Our target is bacterial thiamine-phosphate synthase.

Here is its sequence: MHDLSSEIPTPITYLITSGELSAQDDFARTIDLIRRAVESGVSLIQIREKNLPARRLYELSCRAAEITNRSATRLLINDRADIARAAGADGVHLTSHSLKADVIRQAFGPDLLIGVSTHSLVEAGEARDAGADFVVFGPIFETPSKSIYGSPLGVECLREVVQALRPFPVIALGGITLDNFAQALEAGASGIAAIRLFTAAKDLPAVIESITHHKPARP

And here is the starting minibinder: VTNKQKKKFQKEMKKLGLNISDEEADESFYDVDDVSDENFNKFLSQLVAILAKVKPEDDPDEVLKKILEKTDDLKFNAQFVYIKLKEKLQ

Folding the sequences together gives this model.
């Protein structure tokens, strides 16, 4: 099992792709985004492209891994540990519809990085105990799709989860912007995960520098 | 993917010593849209052909690559086949 916080400097930046690719789309824009993310010093990238057929997701993952494996950036594949392994990605990101982390850990071994999406302290604790290397916890703030996810969990809930799981890494997700990321870090989150904050950034290096140079009140 | 197609998949896997439950079959085809029996059977034949050639000394990671590279792309999730294959080859 990895110790993510000792291997990746905090605050961790976790770019999640938009999910807008379909079977017919070429990968040029997504590969360019991945290359720019690596050049900007993004810590983690998740390929989250649920509309791609498995072979297309595998092809994208292989091309992405060629880029990220030459860098400090770690590459995770949403849901599909089989594709992550075959493509040479660093890990898999699991959600409520995915196999449980203990099943993945047992089948794929200690070298695969496992992140888990969680929405409560109970879920986060279970993911840690099952062998995840980190959890993503959210939504923290209001999101454009707030009716789908209900009310945001808020910074105080994030603080409670971080305190309960310390020193296990908890990465904040949901509604994160340049105006509010500091609140998540001040609550003790190990990092920030986002889609649009990173994928739509006009100046991605500047966004990453703003986050990574932020000094939380305590670790 | 229909229940009939999923059961055919399970039967073929069982012939190869890979016991896939109903739930595991559902998850393997969760994202797969309706597919004709002709196309499903072609995919299944490709999968069986790869798995039937697996020897005890083979690297399950290389088998997984073959599945992902050489079968028709139905959004099939190979995680359970991989898990069962590793169990069989131990």
């Amino acid at each position: 099992m990895h110790d993510l916080s000792s291997e990746i400097p905090t605050p961790i930046t976790y770019l999640i792709t938009s999910g807008e690719l379909s079977a017919q789309d070429d990968f040029a824009r997504t590969i360019d985004l991945i290359r720019r993310a690596v050049e900007s010093g993004v810590s983690l990238i998740q390929i989250r492209e649920k509309n791609l057929p498995a072979r297309r997701l595998y092809e994208l993952s292989c091309r992405a891994a060629e880029i990220t494996n030459r860098s400090a950036t770690r590459l995770l594949i949403n849901d599909r540990a089989d594709i992550a392994r075959a493509a040479g990605a660093d890990g898999v990101h699991l959600t409520s519809h995915s196999l449980k982390a203990d099943v993945i850990r047992q089948a794929f071994g200690p070298d695969l990085l496992i992140g888990v999406s969680t929405h409560s302290l109970v879920e986060a604790g279970e993911a840690r105990d099952a062998g995840a290397d980190f959890v993503v916890f959210g939504p923290i703030f209001e999101t454009p799709s707030k009716s789908i996810y209900g009310s945001p969990l808020g910074v105080e809930c994030l603080r409670e989860v971080v305190q309960a799981l310390r020193p296990f890494p908890v990465i904040a997700l949901g509604g994160i912007t340049l105006d509010n990321f500091a609140q998540a870090l001040e609550a003790g989150a190990s990092g920030i995960a986002a889609i649009r904050l990173f994928t739509a950034a006009k100046d991605l290096p500047a966004v990453i520098e703003s986050i990574t140079h932020h000094k939380p009140a305590r670790p | 993917v229909t229940n009939k197609q999923k059961k055919k998949f399970q039967k073929e896997m069982k012939k190869l010593g890979l016991n896939i439950s109903d739930e595991e079959a559902d998850e393997s085809f969760y994202d797969v849209d309706d597919v004709s029996d002709e196309n499903f059977n072609k995919f299944l034949s490709q999968l069986v052909a790869i798995l039937a050639k697996v020897k005890p000394e083979d690297d399950p990671d290389e088998v997984l690559k073959k599945i992902l590279e050489k079968t028709d792309d139905l959004k099939f999730n190979a995680q359970f086949v991989y898990i069962k294959l590793k169990e069989k080859l131990q």

Every structure is predicted, and every verdict on binding is computed from those structures rather than measured.

We begin with Q79K, in the binder's helix 5. The glutamine lies against target R80, D82 and L99 and hydrogen-bonds to the backbone of A81, while its own backbone bonds to D82. This variant is predicted to engage the target less strongly than our reference, the starting design. Lysine touches target L99 and F108 but loses the hydrogen bonds, and its positive charge may be unwelcome near R80. We keep the glutamine.

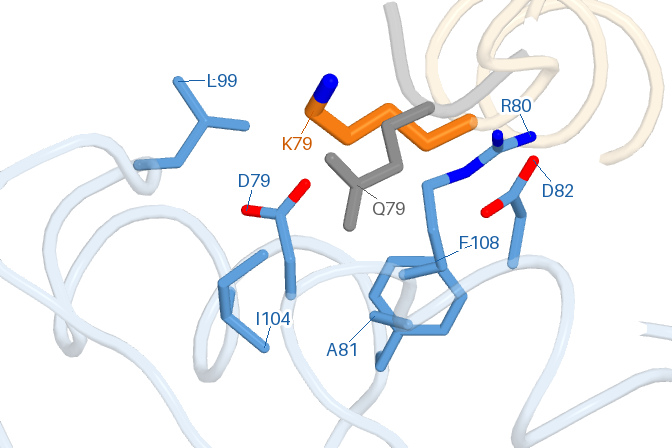
Q79K, with the old side chain in gray, the new one in orange, and target residues including R80, A81, D82 and L99 in blue. These views use one predicted model apiece and draw its polar contacts as dashes; some don't hold up in repeat predictions, and the text doesn't count them.

Next is E27H, in helix 2, where the glutamate only grazes target H97. In the prediction, this mutation seems to help a great deal. The histidine settles against target L99, and binder Y30 now contacts H97 and hydrogen-bonds to it. The gain plausibly comes from bringing helix 2 into the interface. This design becomes the reference.

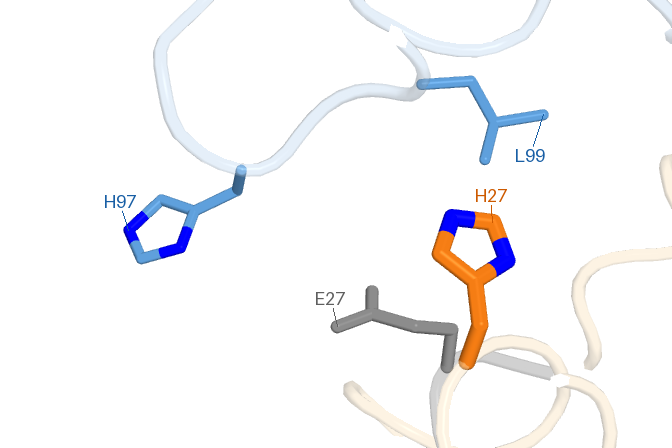
E27H beside target H97 and L99.

F80V shrinks a helix 5 side chain that rests on target L99. Predicted binding strength stays about the same. Valine makes no lasting contact, while binder Q79 picks up contacts with target R80 and the backbone of D79. Either the ring matters little or those contacts compensate. The reference is unchanged.

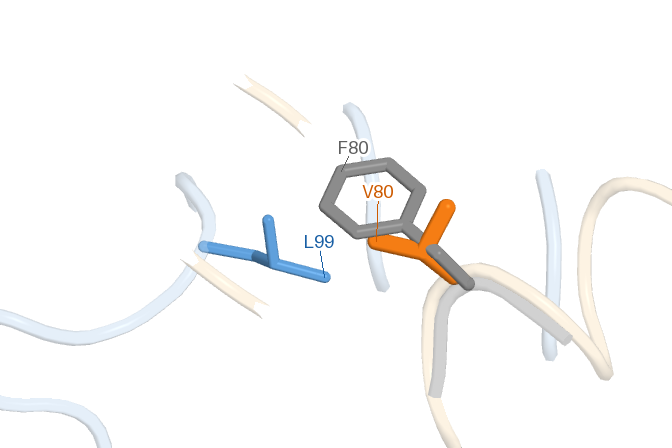
F80V with target L99.

In helix 4, E69D shortens a glutamate that leans on target Y58 and hydrogen-bonds to it. Benchmarked against the reference, the variant ranks about equally for predicted binding. Aspartate only brushes target R55 and Y58, and binder Y30 loses its bond to H97. Neither hydrogen bond appears essential here, but E69 stays.

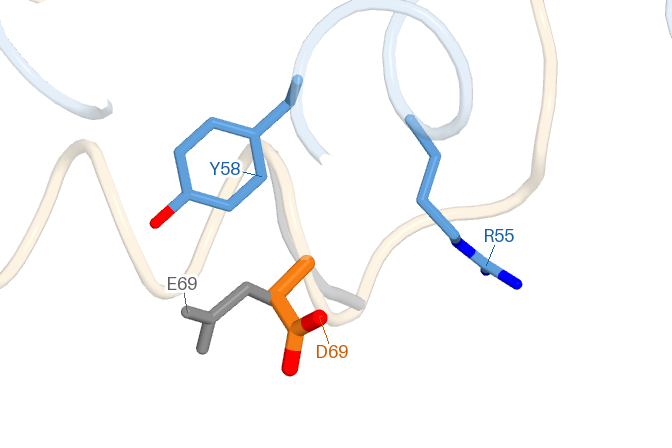
E69D near target R55 and Y58.

Now consider A78Y, in the loop before helix 5, where alanine bonds through its backbone to target D82. The variant is modelled to engage the target more strongly than the reference does. That bond survives, binder L68 gains contact with target A54, and binder D31 approaches the similarly charged target D79. The benefit may be indirect, with the larger residue adjusting how the binder sits. We carry A78Y forward alongside E27H.

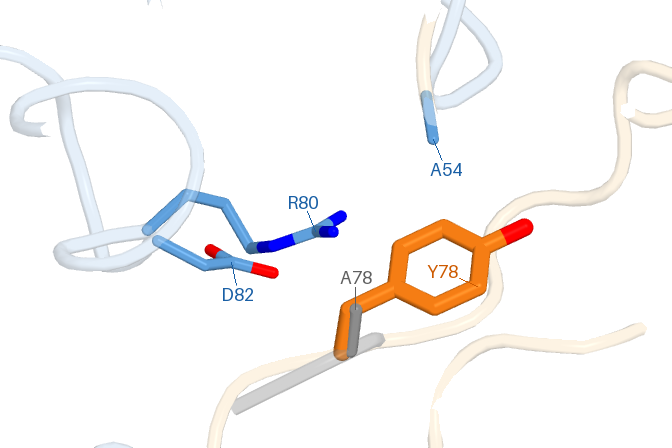
A78Y with target A54, R80 and D82.

Y82L replaces a helix 5 tyrosine that lies against target F108. This mutation seems to hurt predicted binding. Leucine contacts target D82 instead, helix 4 rearranges its contacts, and binder Y30 loses its bond to H97. A likely reason is that leucine lacks the reach and flat aromatic face to meet F108. The tyrosine stays.

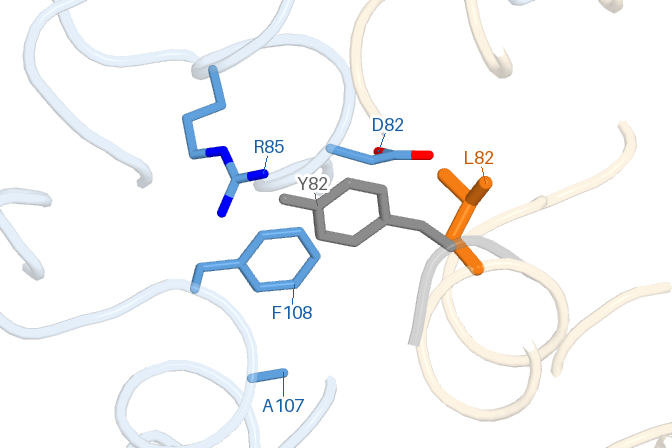
Y82L among target D82, R85, A107 and F108.

With F80I, we return to the phenylalanine on target L99. The computed strength of binding holds roughly steady. Isoleucine maintains that contact, although binder L68 slips away from target A54. Taken with the valine result, this suggests that position 80 has no special need for a ring. We keep the same reference.

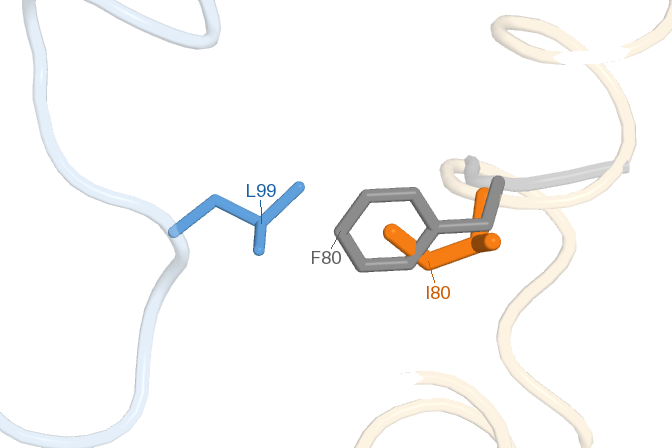
F80I next to target L99.

Q79T alters the glutamine that, in the current reference, hydrogen-bonds with target A81 and D82 and touches D82 and L99. Set against that reference, it ranks about level in predicted binding. Threonine gives up the bonds and sits against target L99 and F108. Perhaps nonpolar contact offsets the loss when no positive charge comes with it. We do not adopt it.

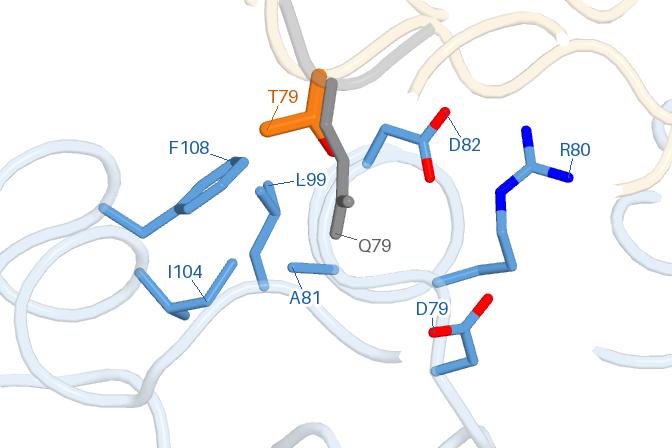
Q79T with nearby target residues, including A81, D82, L99 and F108.

Q79E gives that same glutamine, with its bond to the backbone of target A81, a negative charge at nearly the same shape. This variant is expected to engage the target more strongly than the reference. Glutamate retains the A81 bond and the contacts with D82 and L99, though not the backbone bond to D82. A carboxylate is a good partner for backbone NH groups at the start of a helix, where A81 sits, and that may outweigh repulsion from D82. Q79E joins the reference.

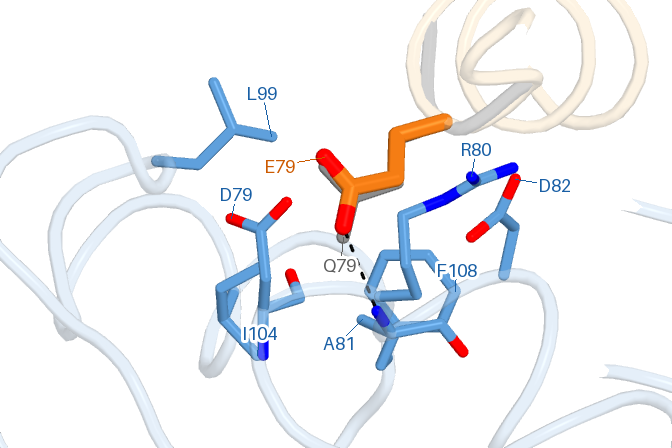
Q79E and its target neighbours, including R80, A81, D82 and L99.

Back in the loop, L74Y changes a residue whose backbone hydrogen-bonds to the backbone of target A54. The mutation seems to do little to predicted binding. Tyrosine preserves the bond, and binder L68 adds a backbone bond to target R55. A position that works through its main chain can presumably tolerate such a swap. We stay with leucine.

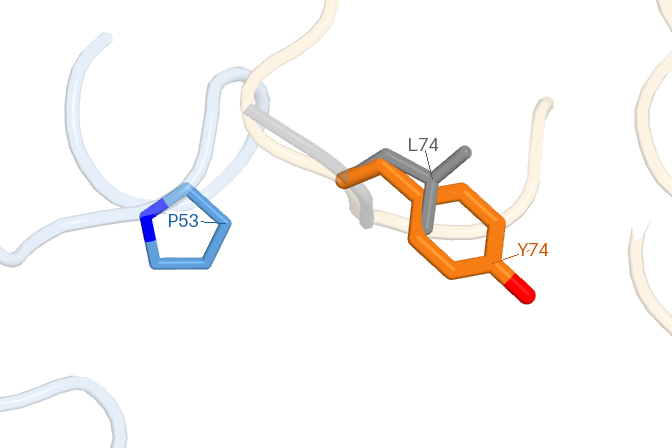
L74Y beside target P53.

Next door is D73S. The aspartate nestles against target P53 and R55 and hydrogen-bonds to the backbone of A54, R55 and R56. For this variant, modelled binding persists at about the same strength. Serine touches P53 and bonds to R55, but the bonds to the target backbone disappear, as does binder K75's contact with P53. The contacts do not explain why this costs so little. D73 remains.

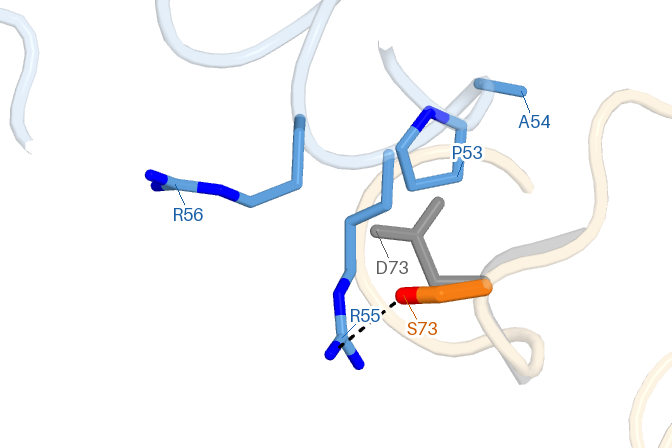
D73S with target P53, A54, R55 and R56.

E79N puts a shorter, neutral side chain in place of the glutamate that bonds to target A81 and touches D82 and L99. Compared with the reference, it ranks lower for predicted binding. Asparagine bonds to the backbone of target D82 instead and adds contact with F108, while binder K75 leaves P53. Since threonine lost the A81 bond yet matched glutamine, the missing negative charge is a likelier cause than that bond alone. We keep E79.

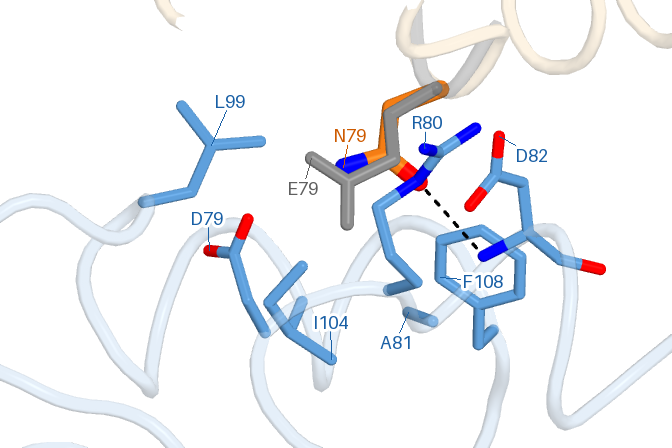
E79N amid target residues including A81, D82, L99 and F108.

In helix 4, D61M removes an aspartate that forms a salt bridge with target R85. The variant is predicted to engage the target about as strongly as the reference. Methionine lies along target R85 and A86, and some loop contacts drop away. Nonpolar contact may stand in for the charge pair, or the pair may be worth little. The reference stands.

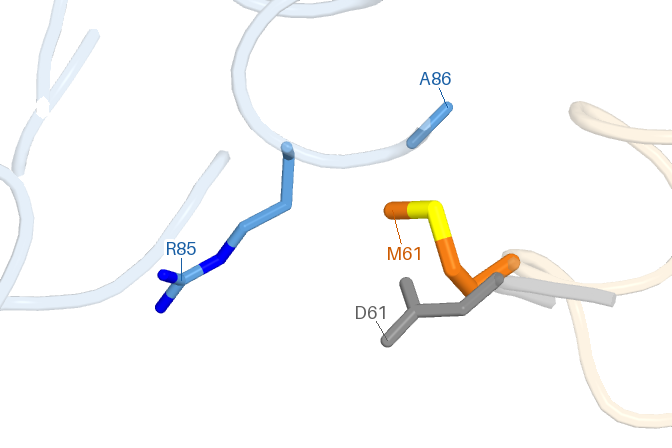
D61M alongside target R85 and A86.

Y30K takes us to helix 2, where the tyrosine touches target H97 and hydrogen-bonds to it. Computationally, the mutation seems to make little difference to binding. Lysine leaves H97 and forms a salt bridge with target D79, so one polar interaction apparently substitutes for another. We retain Y30.

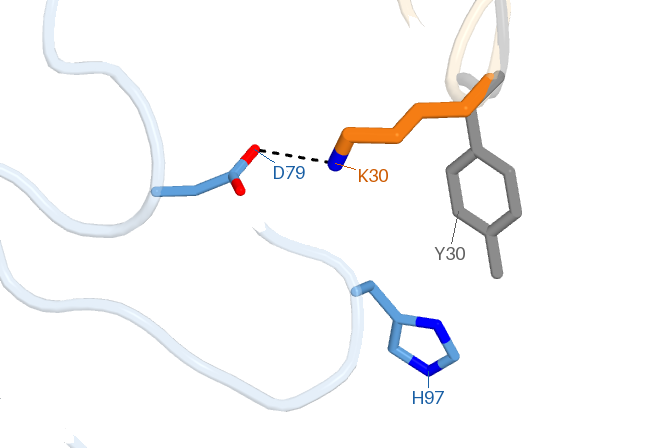
Y30K with target D79 and H97.

K65I replaces a helix 4 lysine that rests against target A86. Expected binding strength is essentially unchanged. Isoleucine touches the same alanine, while binder D61 loses its salt bridge to target R85. Probably either side chain offers enough hydrocarbon for so small a partner. The lysine stays.

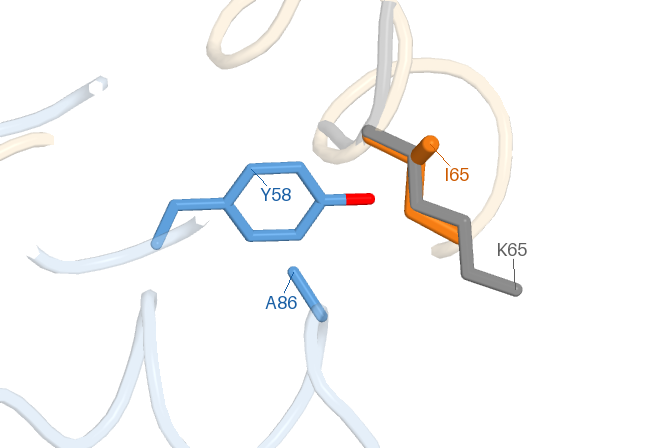
K65I near target Y58 and A86.

F76E changes a loop phenylalanine whose backbone hydrogen-bonds to target R80. Benchmarked against the reference, this design ranks lower for predicted binding. The backbone bond remains, but binder D61 loses its salt bridge and binder L68 its contact with target A54. Each loss was tolerated in other designs, so the contacts offer no clear explanation. Perhaps the phenylalanine supports the loop's shape. We keep it.

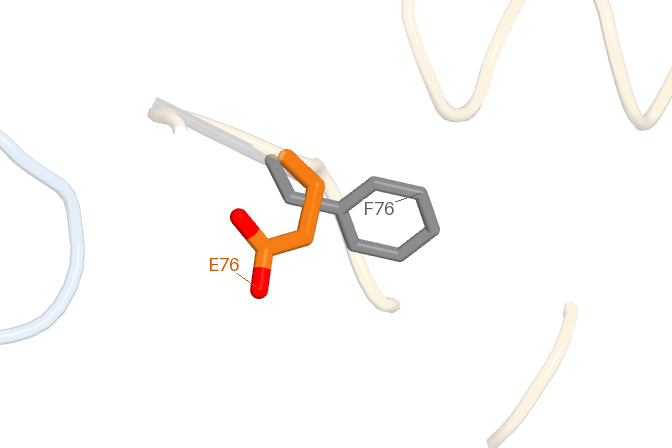
A close view of F76E on the binder.

The best design overall is E27H+A78Y+Q79E, which ranks far above the start for predicted binding and has a confidently modelled interface.

Here is its sequence: VTNKQKKKFQKEMKKLGLNISDEEADHSFYDVDDVSDENFNKFLSQLVAILAKVKPEDDPDEVLKKILEKTDDLKFNYEFVYIKLKEKLQ

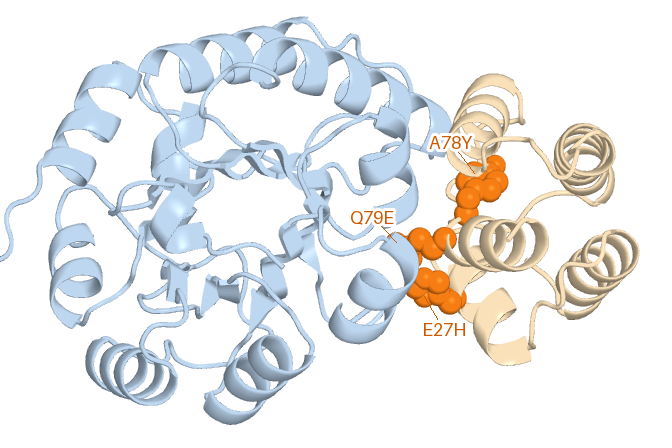
The whole final complex, with the target in pale blue, the binder in pale orange, and the side chains of E27H+A78Y+Q79E as orange spheres.

So what does this target want from a binder? The predictions favor an interface in which helix 4, through L64 and L68, covers target Y58, I83 and A86, while the following loop offers its backbone to target A54, R55, R80 and D82. Those leucines were never varied, so their importance is inferred from contacts alone. Among the binder positions tested, the predictions favor histidine at 27 against target L99, which gives the largest gain; tyrosine over alanine at 78; glutamate at 79, reaching the backbone of target A81; and an aromatic side chain at 82 against target F108.

They disfavor lysine at binder position 79, asparagine in place of the glutamate there, leucine at 82, and glutamate in place of F76. Binder positions 30, 61, 65, 69, 73, 74 and 80 accept the substitutions tried, one at a time, with little change in predicted binding, even where a hydrogen bond or salt bridge is given up.